A leucine sat among acidic and basic side chains on a helical face of the target, a CRISPR-associated protein from Thermonema (possibly one domain of it). The binder was a helical minibinder of 75 residues. Every structure and binding effect described here was computed, not measured.

Target: MLISFSELPLVQWSADQKEYAIRQYGKIEEVSFPKVPIEADVSYVEDLAERCFLRIMALIEDLGKGKEEVTILVRGEPSLSFAVVHLLQKEGFVCVVDASEKRKRLREDGTVEVVYDFYRFREYPRLS

Starting design: MALSAAERRSIERHIELLLEFLRGNPALRRRTKRFLERLRRRPDYPFTREAFFEIASDILSERQREKYREFLARQ

Here is the predicted structure of the unmutated complex.
Amino acid sequence: MLISFSELPLVQWSADQKEYAIRQYGKIEEVSFPKVPIEADVSYVEDLAERCFLRIMALIEDLGKGKEEVTILVRGEPSLSFAVVHLLQKEGFVCVVDASEKRKRLREDGTVEVVYDFYRFREYPRLS
Amino acid sequence: MALSAAERRSIERHIELLLEFLRGNPALRRRTKRFLERLRRRPDYPFTREAFFEIASDILSERQREKYREFLARQ
Repeated sequence: MLISFSELPLVQWSADQKEYAIRQYGKIEEVSFPKVPIEADVSYVEDLAERCFLRIMALIEDLGKGKEEVTILVRGEPSLSFAVVHLLQKEGFVCVVDASEKRKRLREDGTVEVVYDFYRFREYPRLS
Repeated sequence: MALSAAERRSIERHIELLLEFLRGNPALRRRTKRFLERLRRRPDYPFTREAFFEIASDILSERQREKYREFLARQ
């Protein structure tokens, strides 16, 4: 099972990314990534990270899953992402990020759209 | 604005009830307890009854919130 803790809502994922995630993890669940206020200090981010971590743990319990059955996608504001990945890894969870390439594509009407070509999920390194 | 003794007792009781609700998950219970105690000890954090319920609601899944409300109703 993949739990998406991402600023990009699951409904906005490309079909390729969703299909890849379902093939690799079987099921996708979602936990909203909160906004980090621009004025937030480190203490605020630390408290918010703990709330997010506890919410992720509570969801896993509610679904009756063990740690080996779950992978956590973390993508969003860097300071919160770092703190949540640290807490999850310290608890023995596997954390990943999407490896995607930003591309510009010309539409038929001459406008440029930005697309993200999903390639894979990449594990966050485990740092001691 | 200082919390009354009655308000402090109410918050302490609600913390105990949440931890009782979580007793089936010792790891989650232990971390939740540590987090709430850390917040309660902060001199510049207004740990009101409203703040407690906001945190509890934010931590619990939607299904767990329903079960938590039922648990509280039986107390």

That leucine was target L54, and binder F35 and I59 lay against it. Around it, the target offered the acids D47, E50, E61, D62 and E91 and the bases R51 and R55. Each mutant was made from the working design, the best so far, and compared with it.

## Mutant 1: N25K

Let's talk about N25K, which was predicted to help binding. In a binder loop, N25 had hydrogen-bonded to target E61 and rested against it. Lysine kept only the packing, while binder R30 gained a salt bridge to target E91. That new pair, or a positive charge near E61, may have outweighed the lost hydrogen bond. N25K entered the working design.

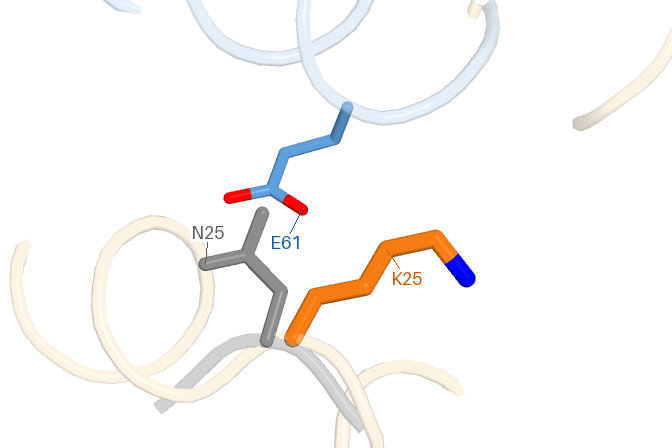
N25K beside target E61, with the old side chain gray, the new one orange and target residues blue. Here and below, any dashes link polar atoms that lie close in one sampled model; the description keeps to bonds found in a majority of the models.

## Mutant 2: D58W

D58W on the target: probable severe impairment. From the binder's third helix, D58 had held target R55 through a salt bridge and a backbone hydrogen bond. With tryptophan, the complex could not be modelled reliably. A bulky, neutral ring was presumably a poor substitute for a compact acid facing an arginine.

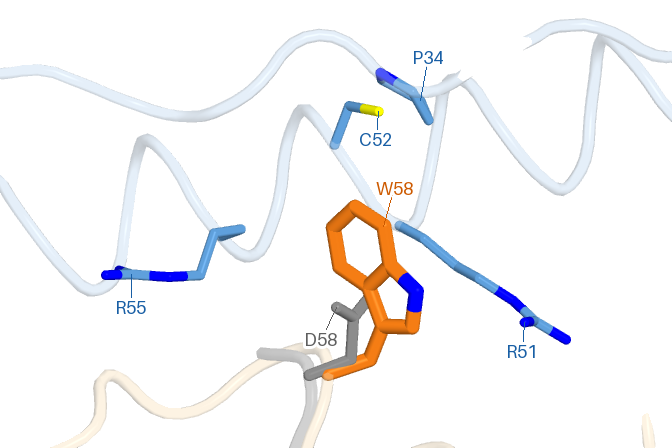
D58W with target P34, R51, C52 and R55.

## Mutant 3: I55Q

Predicted affinity following I55Q turned out much lower. Both side chains only grazed target R51, though binder R30 lost its bridge to target E91. The direct contacts explained little. Isoleucine may have supported the third helix's packing in a way polar glutamine could not.

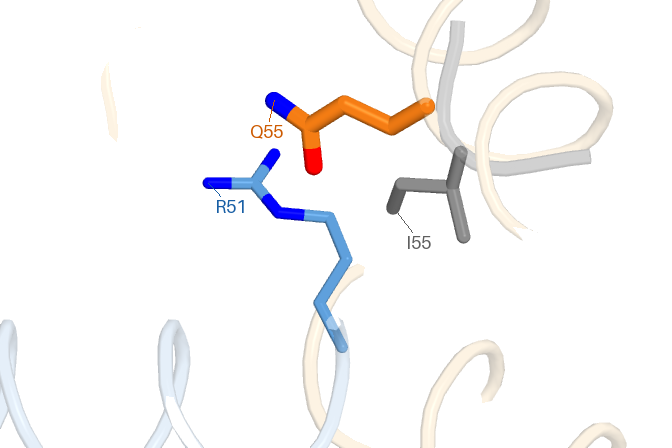
I55Q near target R51.

## Mutant 4: L60Y

The L60Y variant's modelled grip was looser than before. L60, in the loop after the third helix, had made no lasting contact with the target. Tyrosine reached target A58, and binder R63 gained a hydrogen bond to the backbone of target D62. These gains did not account for the decline; perhaps the ring fitted the binder's own structure poorly.

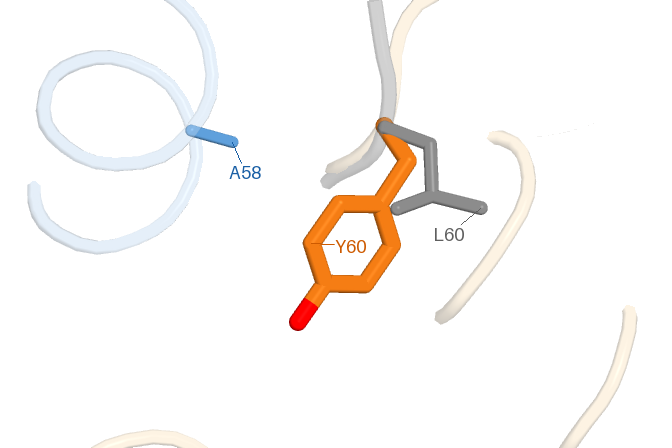
L60Y beside target A58.

## Mutant 5: K25Y

Consider K25Y, which left predicted binding about the same. Tyrosine lay against target D62 as well as E61. Binder A27 and L28 gained backbone hydrogen bonds to E61, and L28 reached target L54. A richer set of contacts thus brought no clear advantage, and the working design kept lysine.

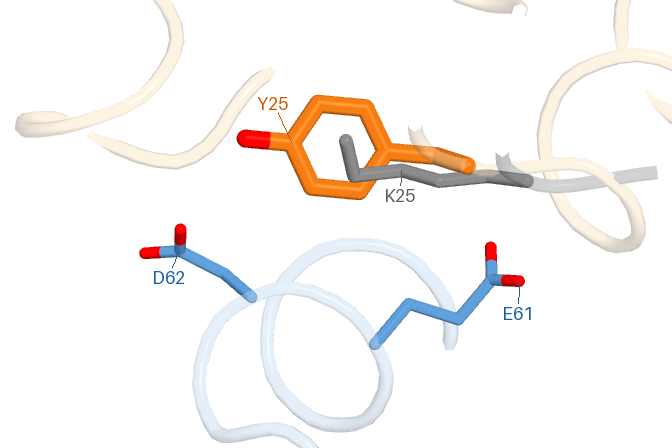
K25Y with target E61 and D62.

## Mutant 6: R63E

R63E on the target: likely impairment. R63, in the binder's fourth helix, had formed a salt bridge with target D62, whereas glutamate found no stable partner. Binder D58 also lost its bridge to target R55, and binder Q64 its hydrogen bond to the backbone of target A58. Turning attraction into repulsion probably unsettled this end of the interface.

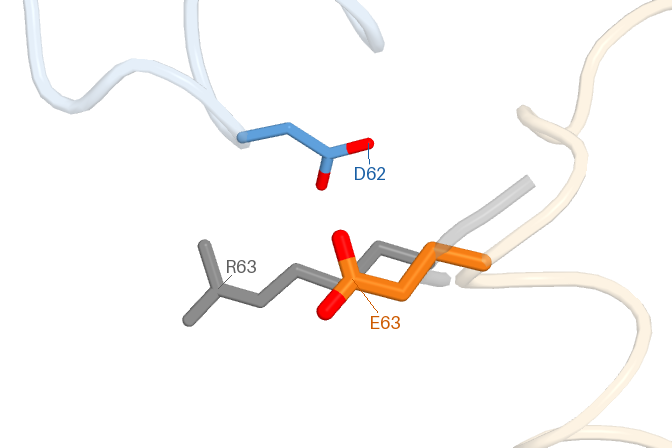
R63E near target D62.

## Mutant 7: E54Q

Computed affinity after E54Q came out lower. Binder E54, in the third helix, had only brushed target R51, and glutamine made no consistent contact. Binder L60 gained a backbone hydrogen bond to target R55, but binder D58 lost its salt bridge there. Because charges attract at a distance, the acid may have suited these two arginines even without a close pairing.

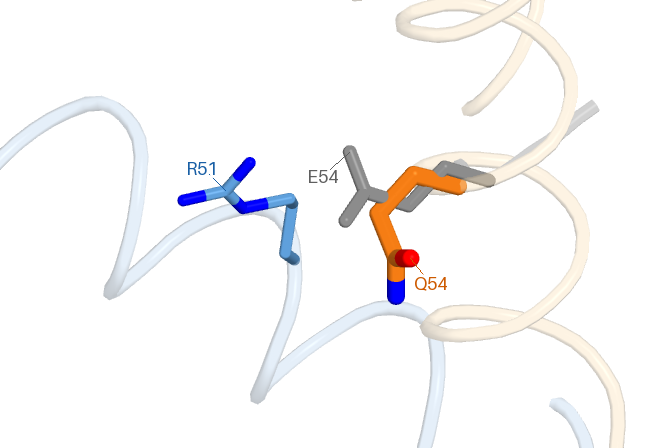
E54Q near target R51.

## Mutant 8: S61A

The S61A variant was expected to hold the target more loosely. S61, in the loop before the fourth helix, had hydrogen-bonded to target D62. Alanine, which lacks the hydroxyl, merely skimmed target A58 and L59, and the bridge from binder R30 to target E91 disappeared. The missing hydrogen bond was the simplest explanation.

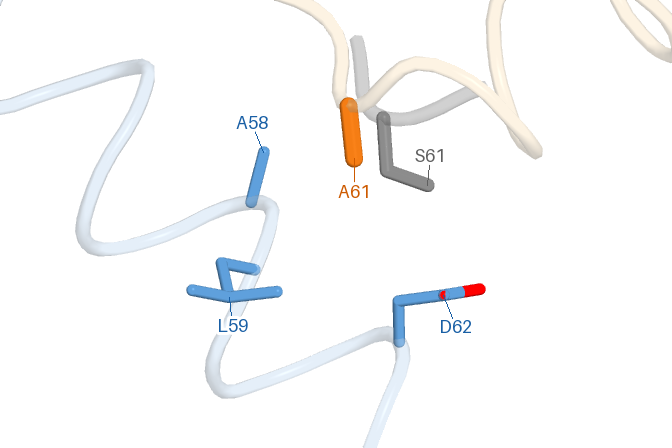
S61A with target A58, L59 and D62.

## Mutant 9: K25P

Take K25P, which was predicted to hurt binding. Proline scarcely reached target E61, where lysine had packed. Binder L28 came off target A58, and the bridges from binder R30 to target E91 and binder D58 to target R55 were lost. Proline restricts the backbone and has no amide hydrogen, so it may have reshaped the loop and shifted the binder's seating.

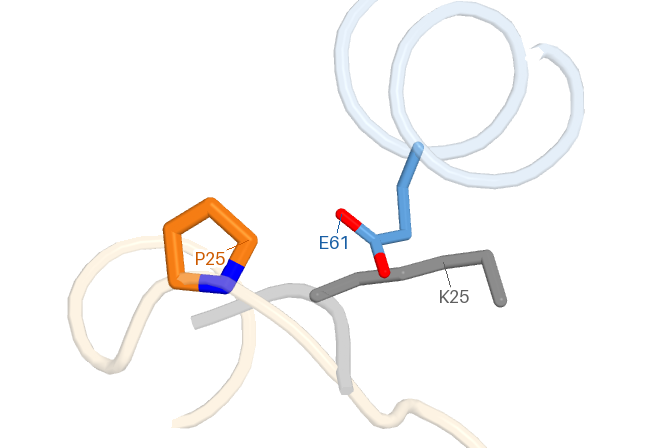
K25P near target E61, with the old binder laid onto the new pose.

## Mutant 10: R42D

R42D on the target: probable major impairment. R42, in the loop after the second helix, had formed a salt bridge with target D47. Aspartate left the binder without a trustworthy docked position. Swapping a long base for a short acid likely both removed the bridge and repelled D47.

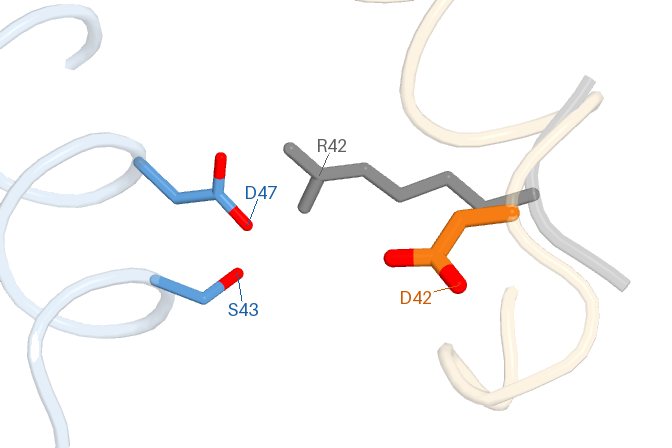
R42D with target S43 and D47.

## Mutant 11: F35N

Modelled affinity following F35N turned out far lower. From the second helix, F35 had spread across target E50, R51 and L54. With asparagine, no dependable binding arrangement emerged. An aromatic ring can cover a leucine and the carbon stems of charged neighbours, a surface that a small polar amide probably could not bury.

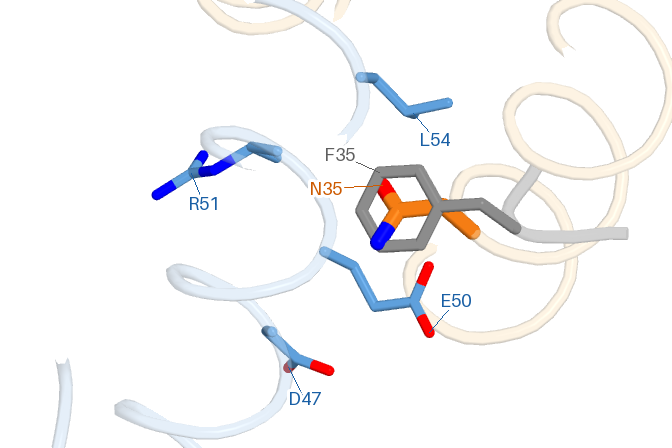
F35N with target D47, E50, R51 and L54.

## Mutant 12: R40A

The R40A variant's predicted grip was tighter than before. Neither residue at this second-helix position touched the target consistently, so contacts did not explain the gain. Alanine may have steadied the helix or eased repulsion in an arginine-rich stretch. R40A joined N25K in the working design.

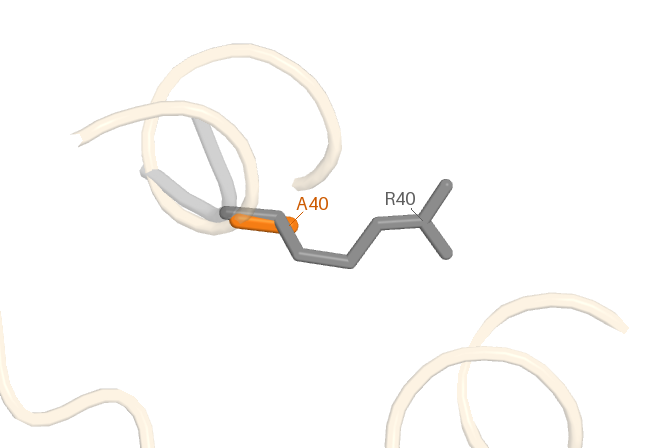
R40A, with no target residue close enough to be drawn.

## Mutant 13: K25A

Let's turn to K25A, which helped binding in the prediction. Alanine packed against target E61 as lysine had, although binder L28 lost contact with E61 and binder F35 with target D47. The gain was not obvious from these contacts, but it suggested that a methyl group sufficed and positive charge was unnecessary. The working design now carried A25 and A40.

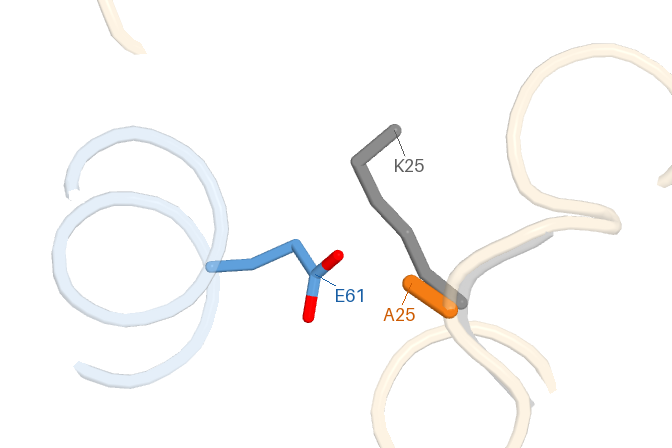
K25A beside target E61.

## Mutant 14: A25E

A25E on the target: likely severe impairment. Glutamate still rested against target E61, but now brought two negative charges close together. Binder R31 gained packing on target M57, apparently too little to compensate. Repulsion was a plausible cause, since neutral and positive side chains had been accommodated here.

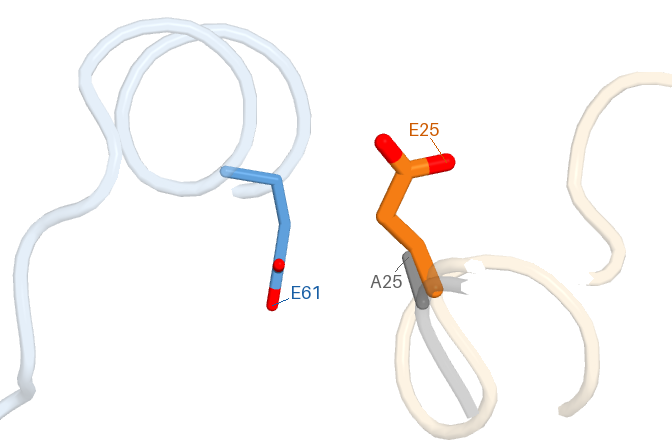
A25E beside target E61.

## Mutant 15: F35Y

Predicted affinity following F35Y was essentially unchanged. Tyrosine preserved the packing on target E50, R51 and L54, extended it to D47, and hydrogen-bonded to D47 and R51. Meanwhile, binder R38 and R42 both lost their salt bridges to D47. The hydroxyl seemed to trade one set of polar contacts for another, and phenylalanine stayed.

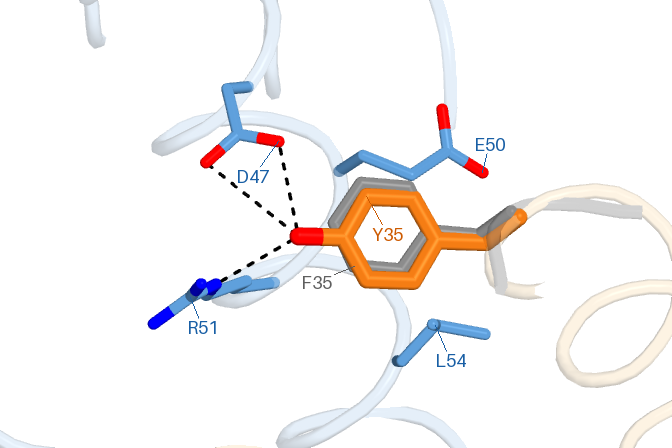
F35Y with target D47, E50, R51 and L54.

## Mutant 16: S61A

The S61A variant, this time built on A25 and A40, had a much looser modelled grip. Alanine packed against target D62 but could not reproduce serine's hydrogen bond. Seeing the same direction in a different background strengthened the inference that the hydroxyl mattered.

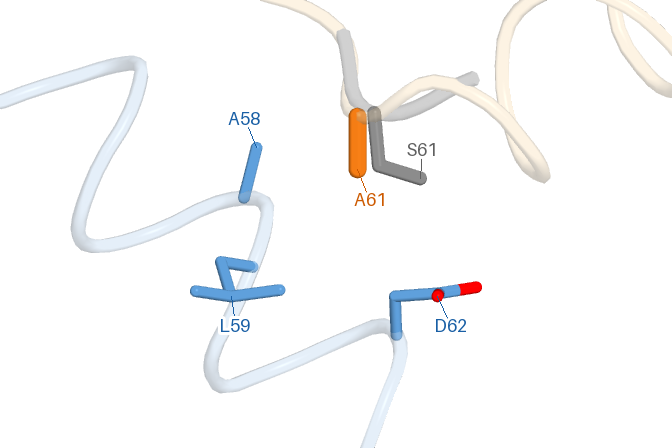
S61A with target A58, L59 and D62.

## Mutant 17: L39H

Now for L39H, which was predicted to weaken binding. L39, in the second helix, had lain just within reach of target D47. Histidine hydrogen-bonded to that acid, and binder F35 regained its packing there. The contacts alone gave no reason for a loss, but histidine may have given up hydrophobic packing within the binder.

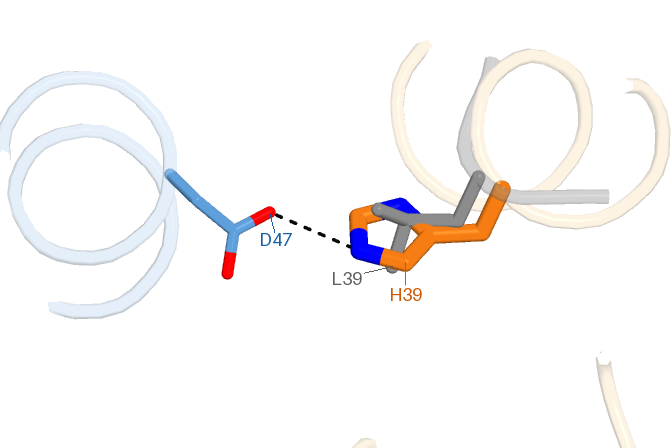
L39H beside target D47.

## Mutant 18: S61L

S61L on the target: probable large impairment. Leucine exchanged the hydrogen bond to target D62 for packing on L59 and D62. Binder R31 gained contact with target M57, but binder R63 stopped packing on D62, and binder Q64 lost both its packing and its hydrogen bond at target A58. Like alanine, leucine lacked a hydroxyl, and its bulk may also have displaced the fourth helix.

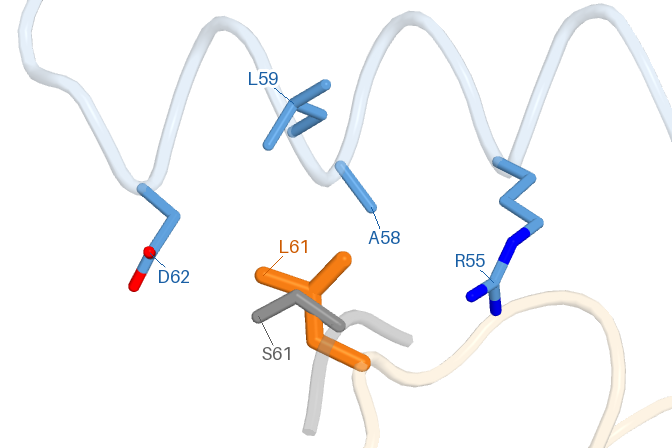
S61L with target R55, A58, L59 and D62.

## What the target wants

The best design overall was mutant 13, which differed from the start by N25A/R40A. It was predicted to bind far better than the starting design, with a confidently modelled interface.

Final design: MALSAAERRSIERHIELLLEFLRGAPALRRRTKRFLERLARRPDYPFTREAFFEIASDILSERQREKYREFLARQ

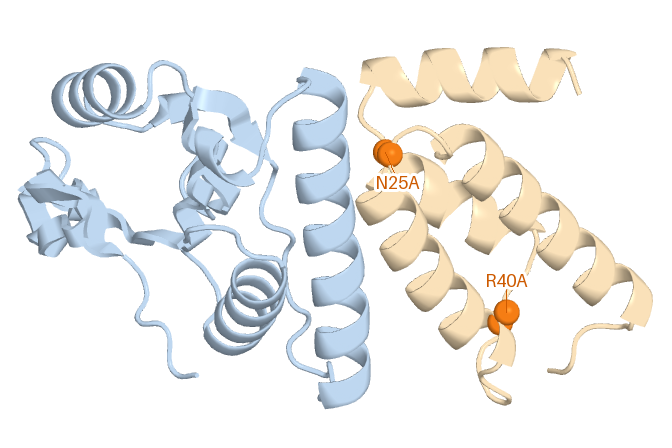
The whole final complex, with the target pale blue, the binder pale orange and the side chains that differ from the start as orange spheres.

The predictions favored a hydrophobic centre with matched charges around it. Binder position 35 needed an aromatic ring over target E50, R51 and L54, with phenylalanine and tyrosine about equal. Binder I59 on target L54 and binder L28 on target M57 and A58 extended that centre, although neither was edited.

At the rim, the predictions favored arginine at binder position 42 for target D47 and at 63 for target D62, acids at 54 and 58 near target R51 and R55, and serine at 61 to hydrogen-bond with D62. Binder R30, R31 and R38 supplied further, untested salt bridges to the target's acids. Alanine was preferred at binder position 25, against target E61, and at 40, away from the interface. The hydrophobic binder residues L39, I55 and L60 were best left alone despite their modest or absent target contacts.

The changes to avoid, by these predictions, were acids at binder positions 25, 42 and 63, proline at 25, tryptophan at 58, a small polar residue at 35 and nonpolar replacements at 61. Extra contacts alone did not reliably improve predicted binding.